Scientist: What surface does our minibinder cover on its target, an amino acid ABC transporter substrate-binding protein from Actinomycetes?

The target sequence is MSHRARAAIAASLIVGLGLAGCGVRPADVDGTLATVEDSGVLRAGVSENPPWSSISGAEPTGSEVTLIERFAARHGAEVEWRAGTEEVLVDALHAGSLDVVVGGLTDATPWLDDAAVSDVYTEVVSPTGETEKHVMLTRAGENGLLMELETFLREEVDG

The starting binder is QKNKKLLEDLTEEEIEKLIDELFKDDPDYTPADKKYYLAVALLYKKIFGSEVTEDDFKDFLKQYKKAVEAKKQ

Modelled complex:
């Protein structure tokens, strides 16, 4: 009876399983996307800027609210909304108590040092004639989450 | 009478008329505002138009108008 043959088979399976899951996609420094998928909750901040977002009613509404709810659903999650001003929400994002912040933000946002800024997902001309290039914010260092959000937005807006 | 038409089936001109009708009595409504509201509405149509009826879209526009009016106060 060869005890060594059983040990070799077991060792090979353990090594193979340990390497399979790590090399395919960008990492989140704090594992945010995995936590969202595991918990079923995406924590999102929303500020008042209609028609992109509105917090005047009982529940948030607007195009960016619907987009984030669809993004979360793609990852098996519901959205837990926190309404507030941009500064309060960005502080919460930086502190790690929110995963994403929306509110009709543009590429002129002052929050570049406090958050990761998505690619521009849409452009509109404002009533004053200025081009608005709209973005969303994620926690700095959560590059997997950011990439998935940017991919989703491209698919929804360009597709 | 309820409209069963999807938002994706509305033309740009039809959406423009809905916006004009909704804001016709607003003294602060300008041609520049109309262009902006139309651009946002067309984006909404592009993203959600296959899932939203015209009646649902009209309700969205009414809620948007209320939010705009609340901001002025």
């Amino acid at each position: 009876m060869s005890h060594r043959a059983r040990a070799a088979i077991a060792a090979s399976l353990i090594v193979g399983l340990g390497l399979a899951g790590c090399g395919v996609r960008p990492a989140d420094v704090d594992g945010t996307l995995a936590t969202v998928e595991d918990s079923g909750v995406l924590r999102a901040g929303v500020s008042e800027n209609p028609p992109w977002s509105s917090i005047s009613g009982a529940e948030p509404t607007g195009s960016e609210v619907t987009l984030i709810e669809r993004f979360a659903a793609r990852h098996g999650a519901e959205v837990e909304w926190r309404a507030g001003t941009e500064e309060v929400l960005v502080d919460a994002l930086h502190a790690g108590s929110l995963d994403v912040v929306v509110g009709g933000l543009t590429d002129a946002t002052p929050w570049l040092d406090d958050a990761a800024v998505s690619d521009v997902y849409t452009e509109v001309v404002s009533p004053t004639g200025e081009t608005e290039k709209h973005v969303m914010l994620t926690r700095a260092g959560e590059n997997g989450l950011l990439m998935e959000l940017e991919t989703f937005l491209r698919e929804e807006v360009d597709g | 009478q309820k409209n069963k038409k999807l938002l994706e089936d509305l033309t740009e001109e039809e959406i423009e008329k809905l916006i004009d009708e909704l804001f016709k009595d607003d003294p602060d409504y300008t041609p520049a505002d109309k262009k902006y509201y139309l651009a946002v509405a067309l984006l909404y149509k592009k993203i959600f138009g296959s899932e939203v009826t015209e009646d649902d879209f009209k309700d969205f526009l009414k809620q948007y108008k209320k939010a705009v009016e609340a901001k002025k106060q």

Colleague: Its second and third helices cover a target loop carrying P50, P51 and W52, a helix running through S63, T66, L67 and R70, and patches around P127 and V157. All structures and outcomes here are computed, not measured, and may be mistaken.

Scientist: Each round edits the best binder so far, the parent. What does A39G do?

Colleague: Predicted binding is reduced. A39, in the binder's second helix, has no steady target contact, yet the variant cannot be placed reliably. Glycine's flexibility may weaken the helix.

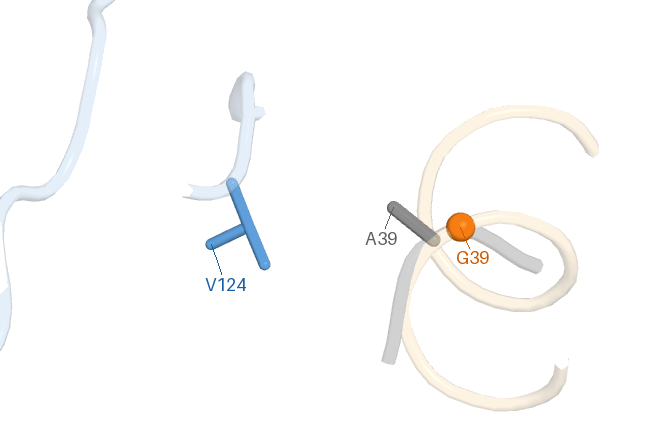
A39G near target V124, with the old side chain gray, the new one orange and target residues blue. Dashes in these pictures mark polar contacts in a single prediction; the discussion ignores those that don't recur across predictions.

Scientist: And A39G together with A67E?

Colleague: That scores below the parent. A67, in the binder's third helix, rests against target P50, and the variant's placement is uncertain. Since A39G is unfavorable alone, this says little about the glutamate.

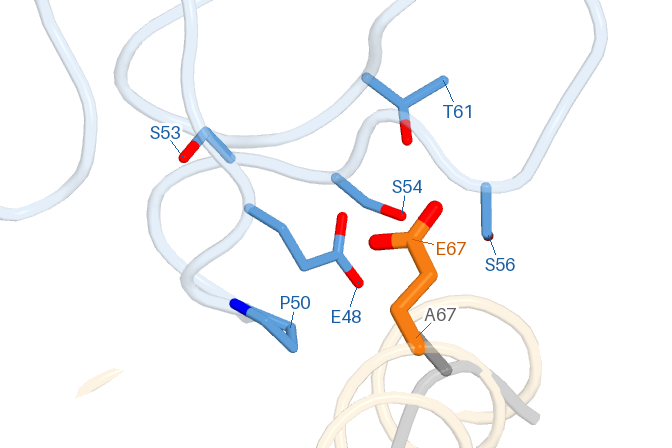
A67E laid onto the earlier pose, near target E48, P50 and S56.

Scientist: What about F48Y?

Colleague: Computed binding goes down. The binder's F48, on the second helix, lies against target S63, T66, L67 and R70. Tyrosine adds just a hydroxyl, but no dependable pose emerges. Perhaps the lengthened ring fits poorly there.

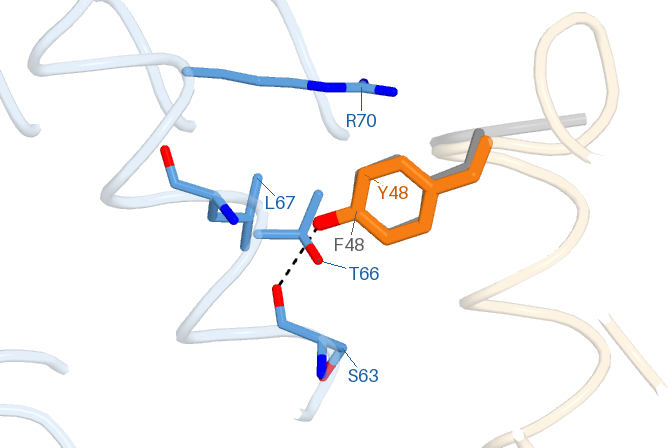
F48Y beside target S63, T66, L67 and R70.

Scientist: Take Y36V, I47N, F48T and E51W.

Colleague: The set underperforms in silico. In the parent, Y36 hydrogen-bonds to target W52 and E132, I47 touches target V157, and loop residue E51 forms a salt bridge with target R70. All are replaced along with F48, and the pose is unresolved, so no single loss can be blamed.

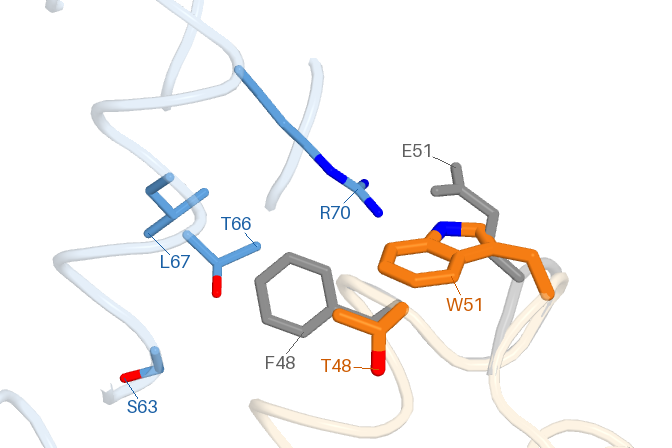
E51W and F48T laid onto the earlier pose, near target T66, L67 and R70.

Scientist: How do L10F, P27E, V40G and E69K fare?

Colleague: They score below the parent, without a trustworthy pose. Of these binder residues, only V40 in the second helix steadily touches the target, at P51. The others could act through the binder's own fold.

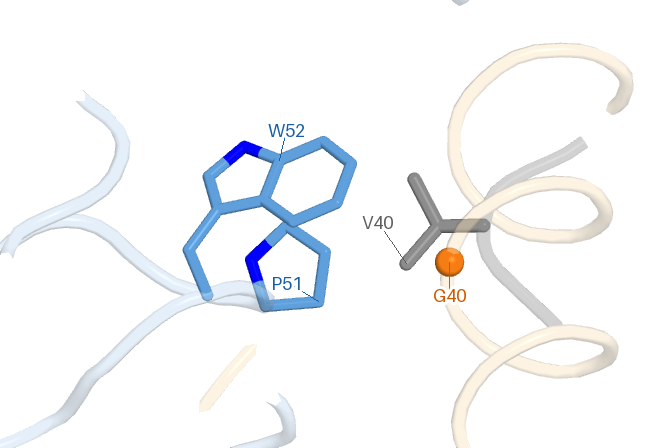
V40G beside target P51 and W52.

Scientist: Suppose V40G is paired with L43I.

Colleague: Predicted binding is reduced. The binder's L43, a helical turn beyond V40, lies against target W52 and T122. Isoleucine branches nearer the backbone and might fit differently, but the pose is too uncertain to tell.

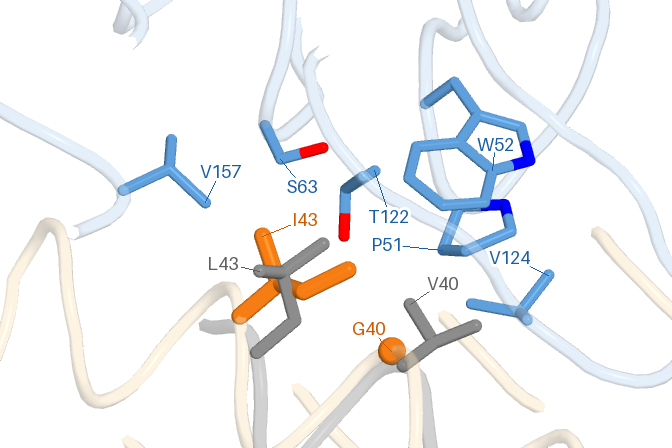
L43I and V40G near target P51, W52 and T122.

Scientist: What happens with V40G, K46R, F48D and A67E?

Colleague: Computed binding goes up sharply, and this becomes the parent. The binder's D48 trades phenylalanine's broad nonpolar contact for a hydrogen bond to target T66 and a salt bridge with target R70, while binder E51 loses its bridge. R46 keeps lysine's hydrogen bond to the target's V157 backbone. G40 only grazes target P51 and W52, and E67 touches target P50 and E48, despite sharing the latter's charge.

Aspartate plausibly suits the hydroxyl and positive charge facing it, but no edit is isolated. V40G and A67E both appear in earlier unfavorable combinations, so context may matter.

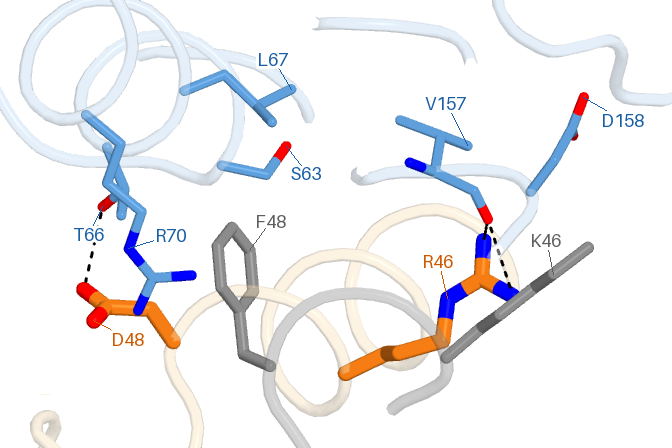
F48D and K46R near target T66, R70 and V157.

Scientist: From that parent, what do R46G and F60Y do?

Colleague: They underperform in silico. The binder's F60, in the third helix, sits against target P51, S54, T61 and G62. Tyrosine keeps those contacts and adds hydrogen bonds to the target backbone at P51 and S53. G46, however, loses the hold on target V157, which may outweigh any gain.

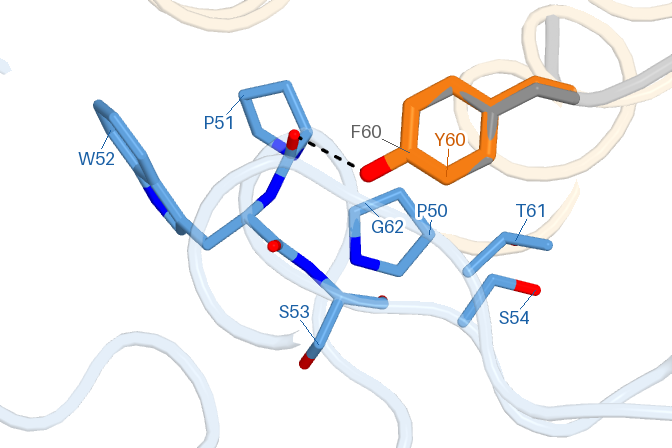
F60Y among target P51, S53, S54, T61 and G62.

Scientist: And Y37L with F60V?

Colleague: The pair scores below the parent. The binder's L37 meets target P51 more fully than tyrosine does, but V60 reaches only target P50 and P51. Binder D48 also lets go of target T66. New hydrogen bonds form elsewhere, but apparently do not make up for such losses.

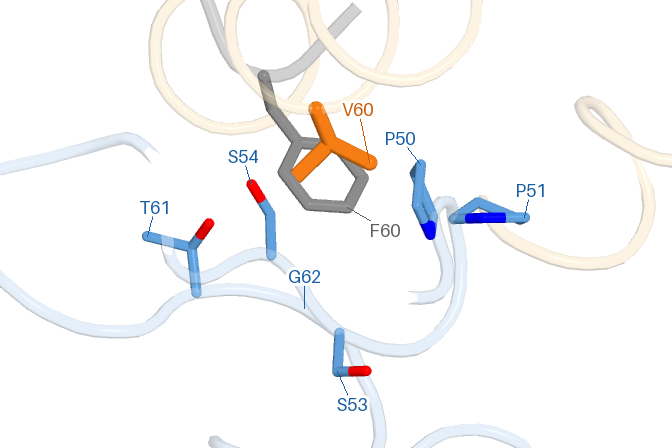
F60V near target P50, P51, S54, T61 and G62.

Scientist: What about D33M and R46K?

Colleague: Predicted binding is improved, and both edits carry forward. In the binder's second helix, D33 hardly reaches target P127, whereas M33 settles against it. The restored K46 touches target V157, though without arginine's hydrogen bond in this model. A nonpolar side chain should suit a proline ring, but either edit could be responsible.

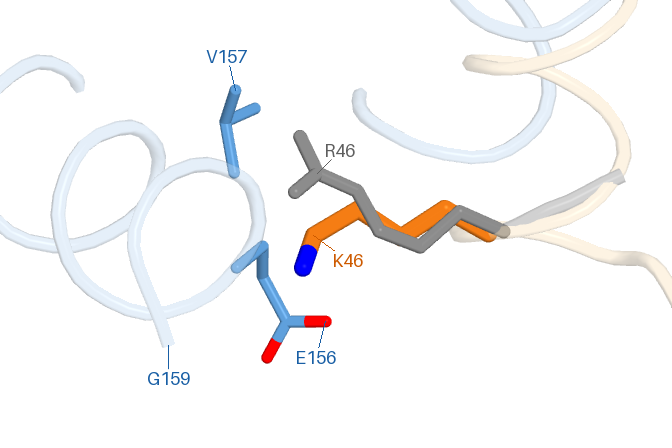
R46K beside target E156, V157 and G159.

Scientist: What does Y36M do on its own?

Colleague: Computed binding goes down steeply, and the binder has no convincing placement. Its Y36 nestles among target P51, W52, V124, S126 and P127 and hydrogen-bonds to W52. Methionine offers neither ring nor hydroxyl, so one or both probably matter.

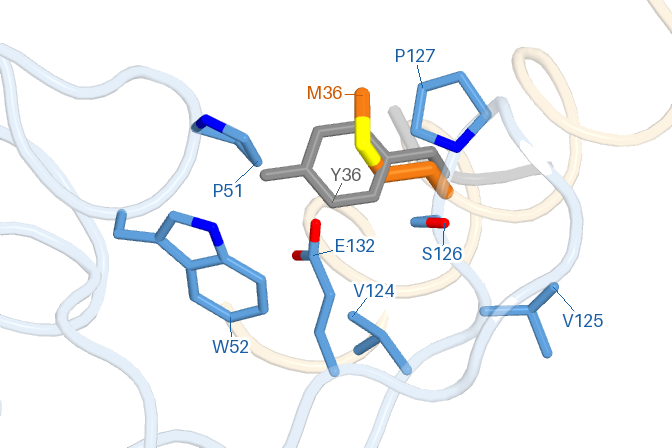
Y36M among target P51, W52, V124, P127 and E132.

Scientist: Consider K46Y, I47F, Y64D and E67R.

Colleague: That variant scores far below the parent and yields no reliable pose. The binder's I47 fits against target T66, L67 and E156, and its Y64 against target P50 and P51. Larger rings at 46 and 47 may crowd the site, and aspartate is a poor match for prolines. Any benefit from R67 facing target E48 is impossible to see.

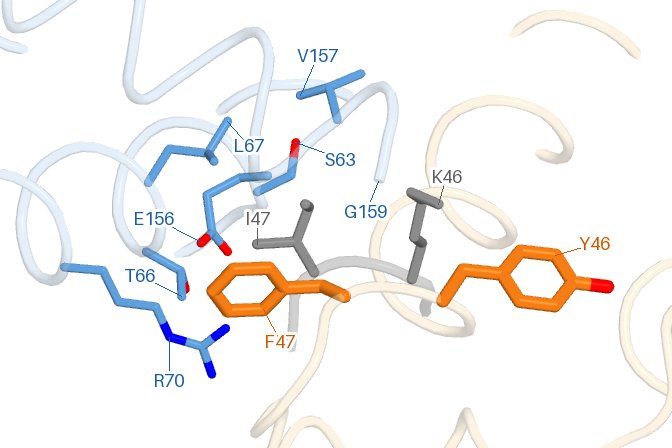
I47F and K46Y laid onto the earlier pose, near target T66, L67, E156 and V157.

Scientist: And F60D alone?

Colleague: Predicted binding is greatly reduced, with the pose left in doubt. A short, charged side chain replaces the binder ring that spans target P51, S54, T61 and G62. It likely covers less surface and is costly to shield from water.

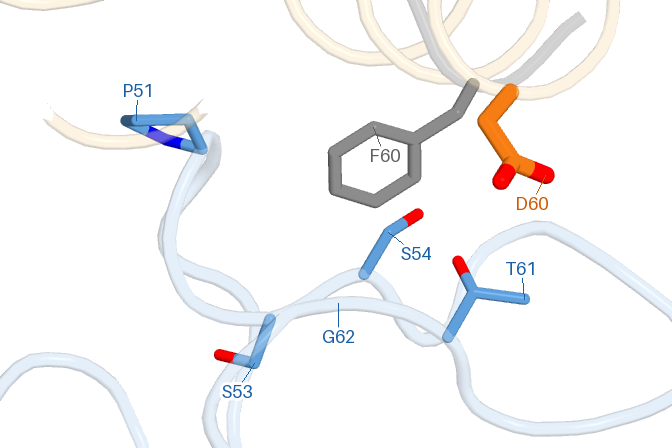
F60D near target P51, S54, T61 and G62.

Scientist: How about A32Y, K46M, I47V and D48E?

Colleague: They underperform badly in silico, and no clear binding geometry results. The binder's small A32 touches target P127, where tyrosine may not fit. M46 drops a charge, V47 shortens a contacting side chain, and E48 lengthens the binder acid that bonds to target T66. Their effects cannot be separated.

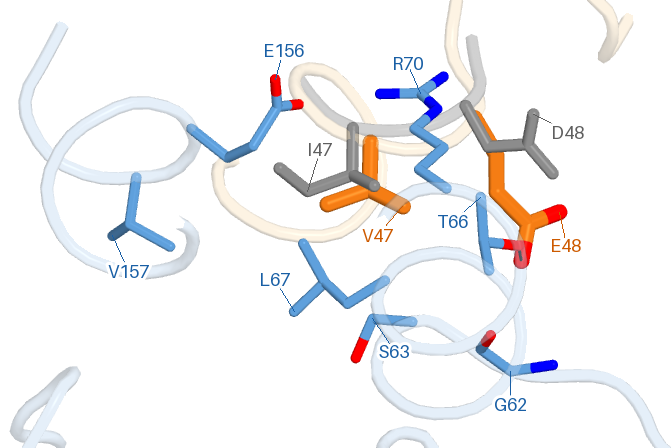
I47V and D48E near target T66, L67, R70 and E156.

Scientist: What comes of Y64L?

Colleague: It outperforms the parent in silico and replaces it. The binder's L64 keeps contact with target P50 but gives up P51. Meanwhile binder Y44 gains a hydrogen bond to the target's G62 backbone, E67 touches target E48, and Y37 draws back from target P51. The smaller side chain may let the helices settle better.

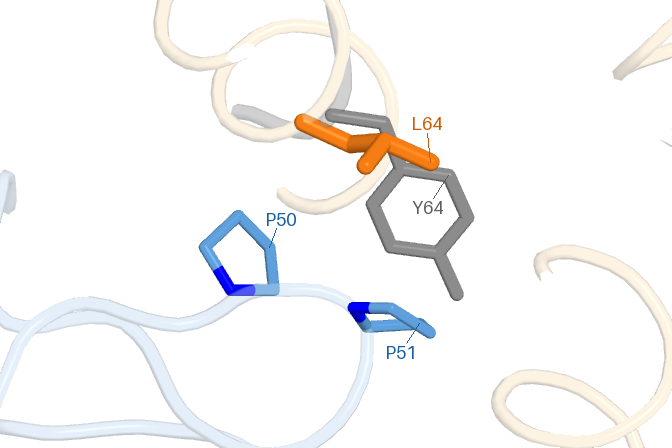
Y64L beside target P50 and P51.

Scientist: Take M33V, Y36L, Y44Q and K46H.

Colleague: Computed binding goes down a long way, leaving the placement unclear. In the parent, M33 now only brushes target P127, but Y36 hydrogen-bonds to target W52 and E132, Y44 to the target's G62 backbone, and K46 to its V157 backbone. Losing Y36 is a plausible cause given Y36M, though the others may contribute.

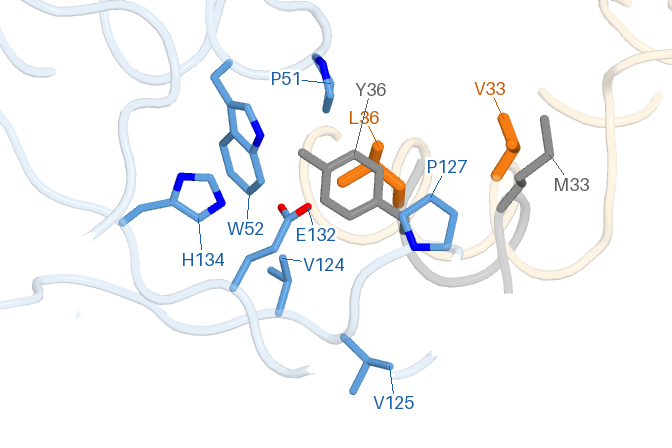
Y36L and M33V near target W52, V124, P127 and E132.

Scientist: What do Y44F and K46M do?

Colleague: They score far below the parent. The binder's F44 still lies against target G62 and S63, and M46 against target V157, but neither can donate the hydrogen bond its predecessor makes to the target backbone. Binder Q63 also loses its bond to target S56, while D48 regains a salt bridge with target R70. This suggests the polar tips matter, without showing which matters more.

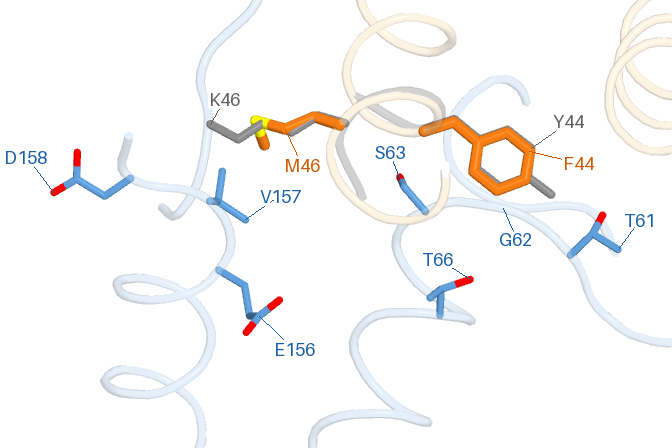
Y44F and K46M near target G62, S63 and V157.

Scientist: And M33E, Y37H, L43F and K46Y?

Colleague: Predicted binding is much reduced, and the pose shifts. The binder's F43 keeps target W52 and S63 and also reaches L67, Y121, T122 and V157. E33 touches target P127, H37 meets target P50, and Y46 keeps the bond to target V157. But binder Y44 and D48 lose their hydrogen bonds to target G62 and T66, and A39 leaves target V124. The added bulk may displace the helix, so broader contact need not mean a better fit.

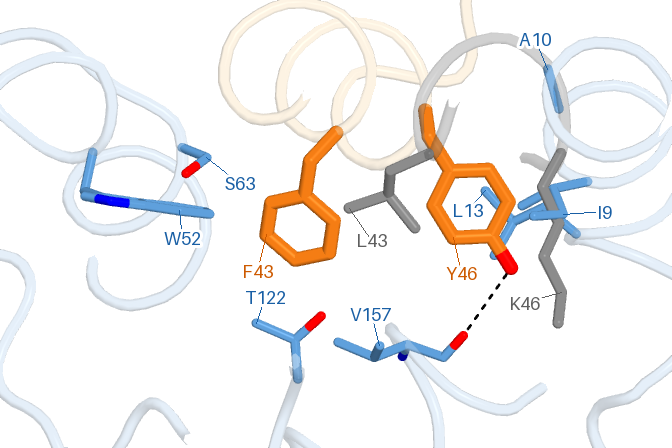
L43F and K46Y, with the old binder laid onto the new pose, near target W52, S63, T122 and V157.

Scientist: What about A32Y, G40R, I47L and Q63N?

Colleague: The combination underperforms heavily in silico, with no credible pose. It puts large binder side chains beside target P127 and beside P51 and W52, reshapes the contact with target L67, and shortens the side chain that bonds to target S56. Crowding is plausible but unproven.

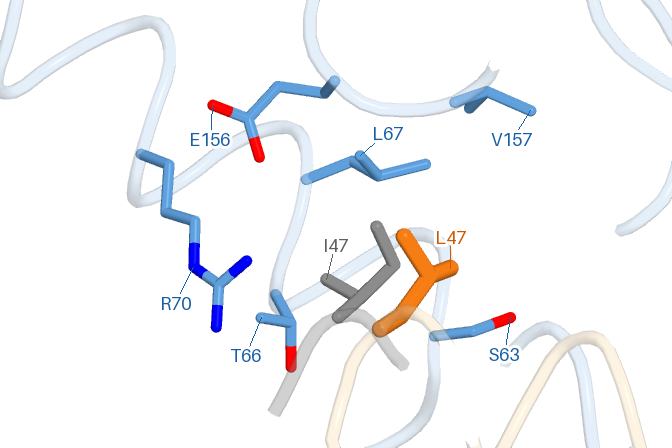
I47L near target T66, L67, R70 and E156.

Scientist: Which design comes out best overall?

Colleague: The one from the Y64L round, carrying D33M, V40G, F48D, Y64L and A67E. It scores far above the start, and its interface is predicted with confidence.

Its sequence is QKNKKLLEDLTEEEIEKLIDELFKDDPDYTPAMKKYYLAGALLYKKIDGSEVTEDDFKDFLKQLKKEVEAKKQ

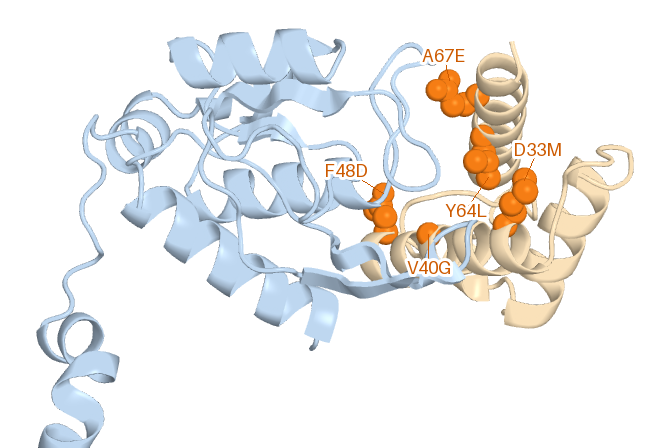
The final complex, with the target pale blue, the binder pale orange and side chains that differ from the start as orange spheres.

Scientist: So what does this target want from a binder?

Colleague: The predictions favor tyrosine at binder position 36, between target W52, P127 and E132, and phenylalanine at 60, over target P51 and G62. At 64, against target P50, they prefer leucine to tyrosine. Single edits support each of these.

Grouped edits give softer evidence for hydrogen-bond donors on the binder, Y44 and K46, facing the target backbone at G62 and V157, and for a short acid, D48, by target T66 and R70. Binder L43 and I47 supply medium-sized nonpolar contacts, Q63 bonds to target S56, and positions 32, 39 and 40 stay small.

The predictions argue against methionine at 36, aspartate at 60 and, in the starting design, glycine at 39 or tyrosine at 48. More tentatively, they disfavor adding bulk along the second helix or stripping the polar tips from 44 and 46 together.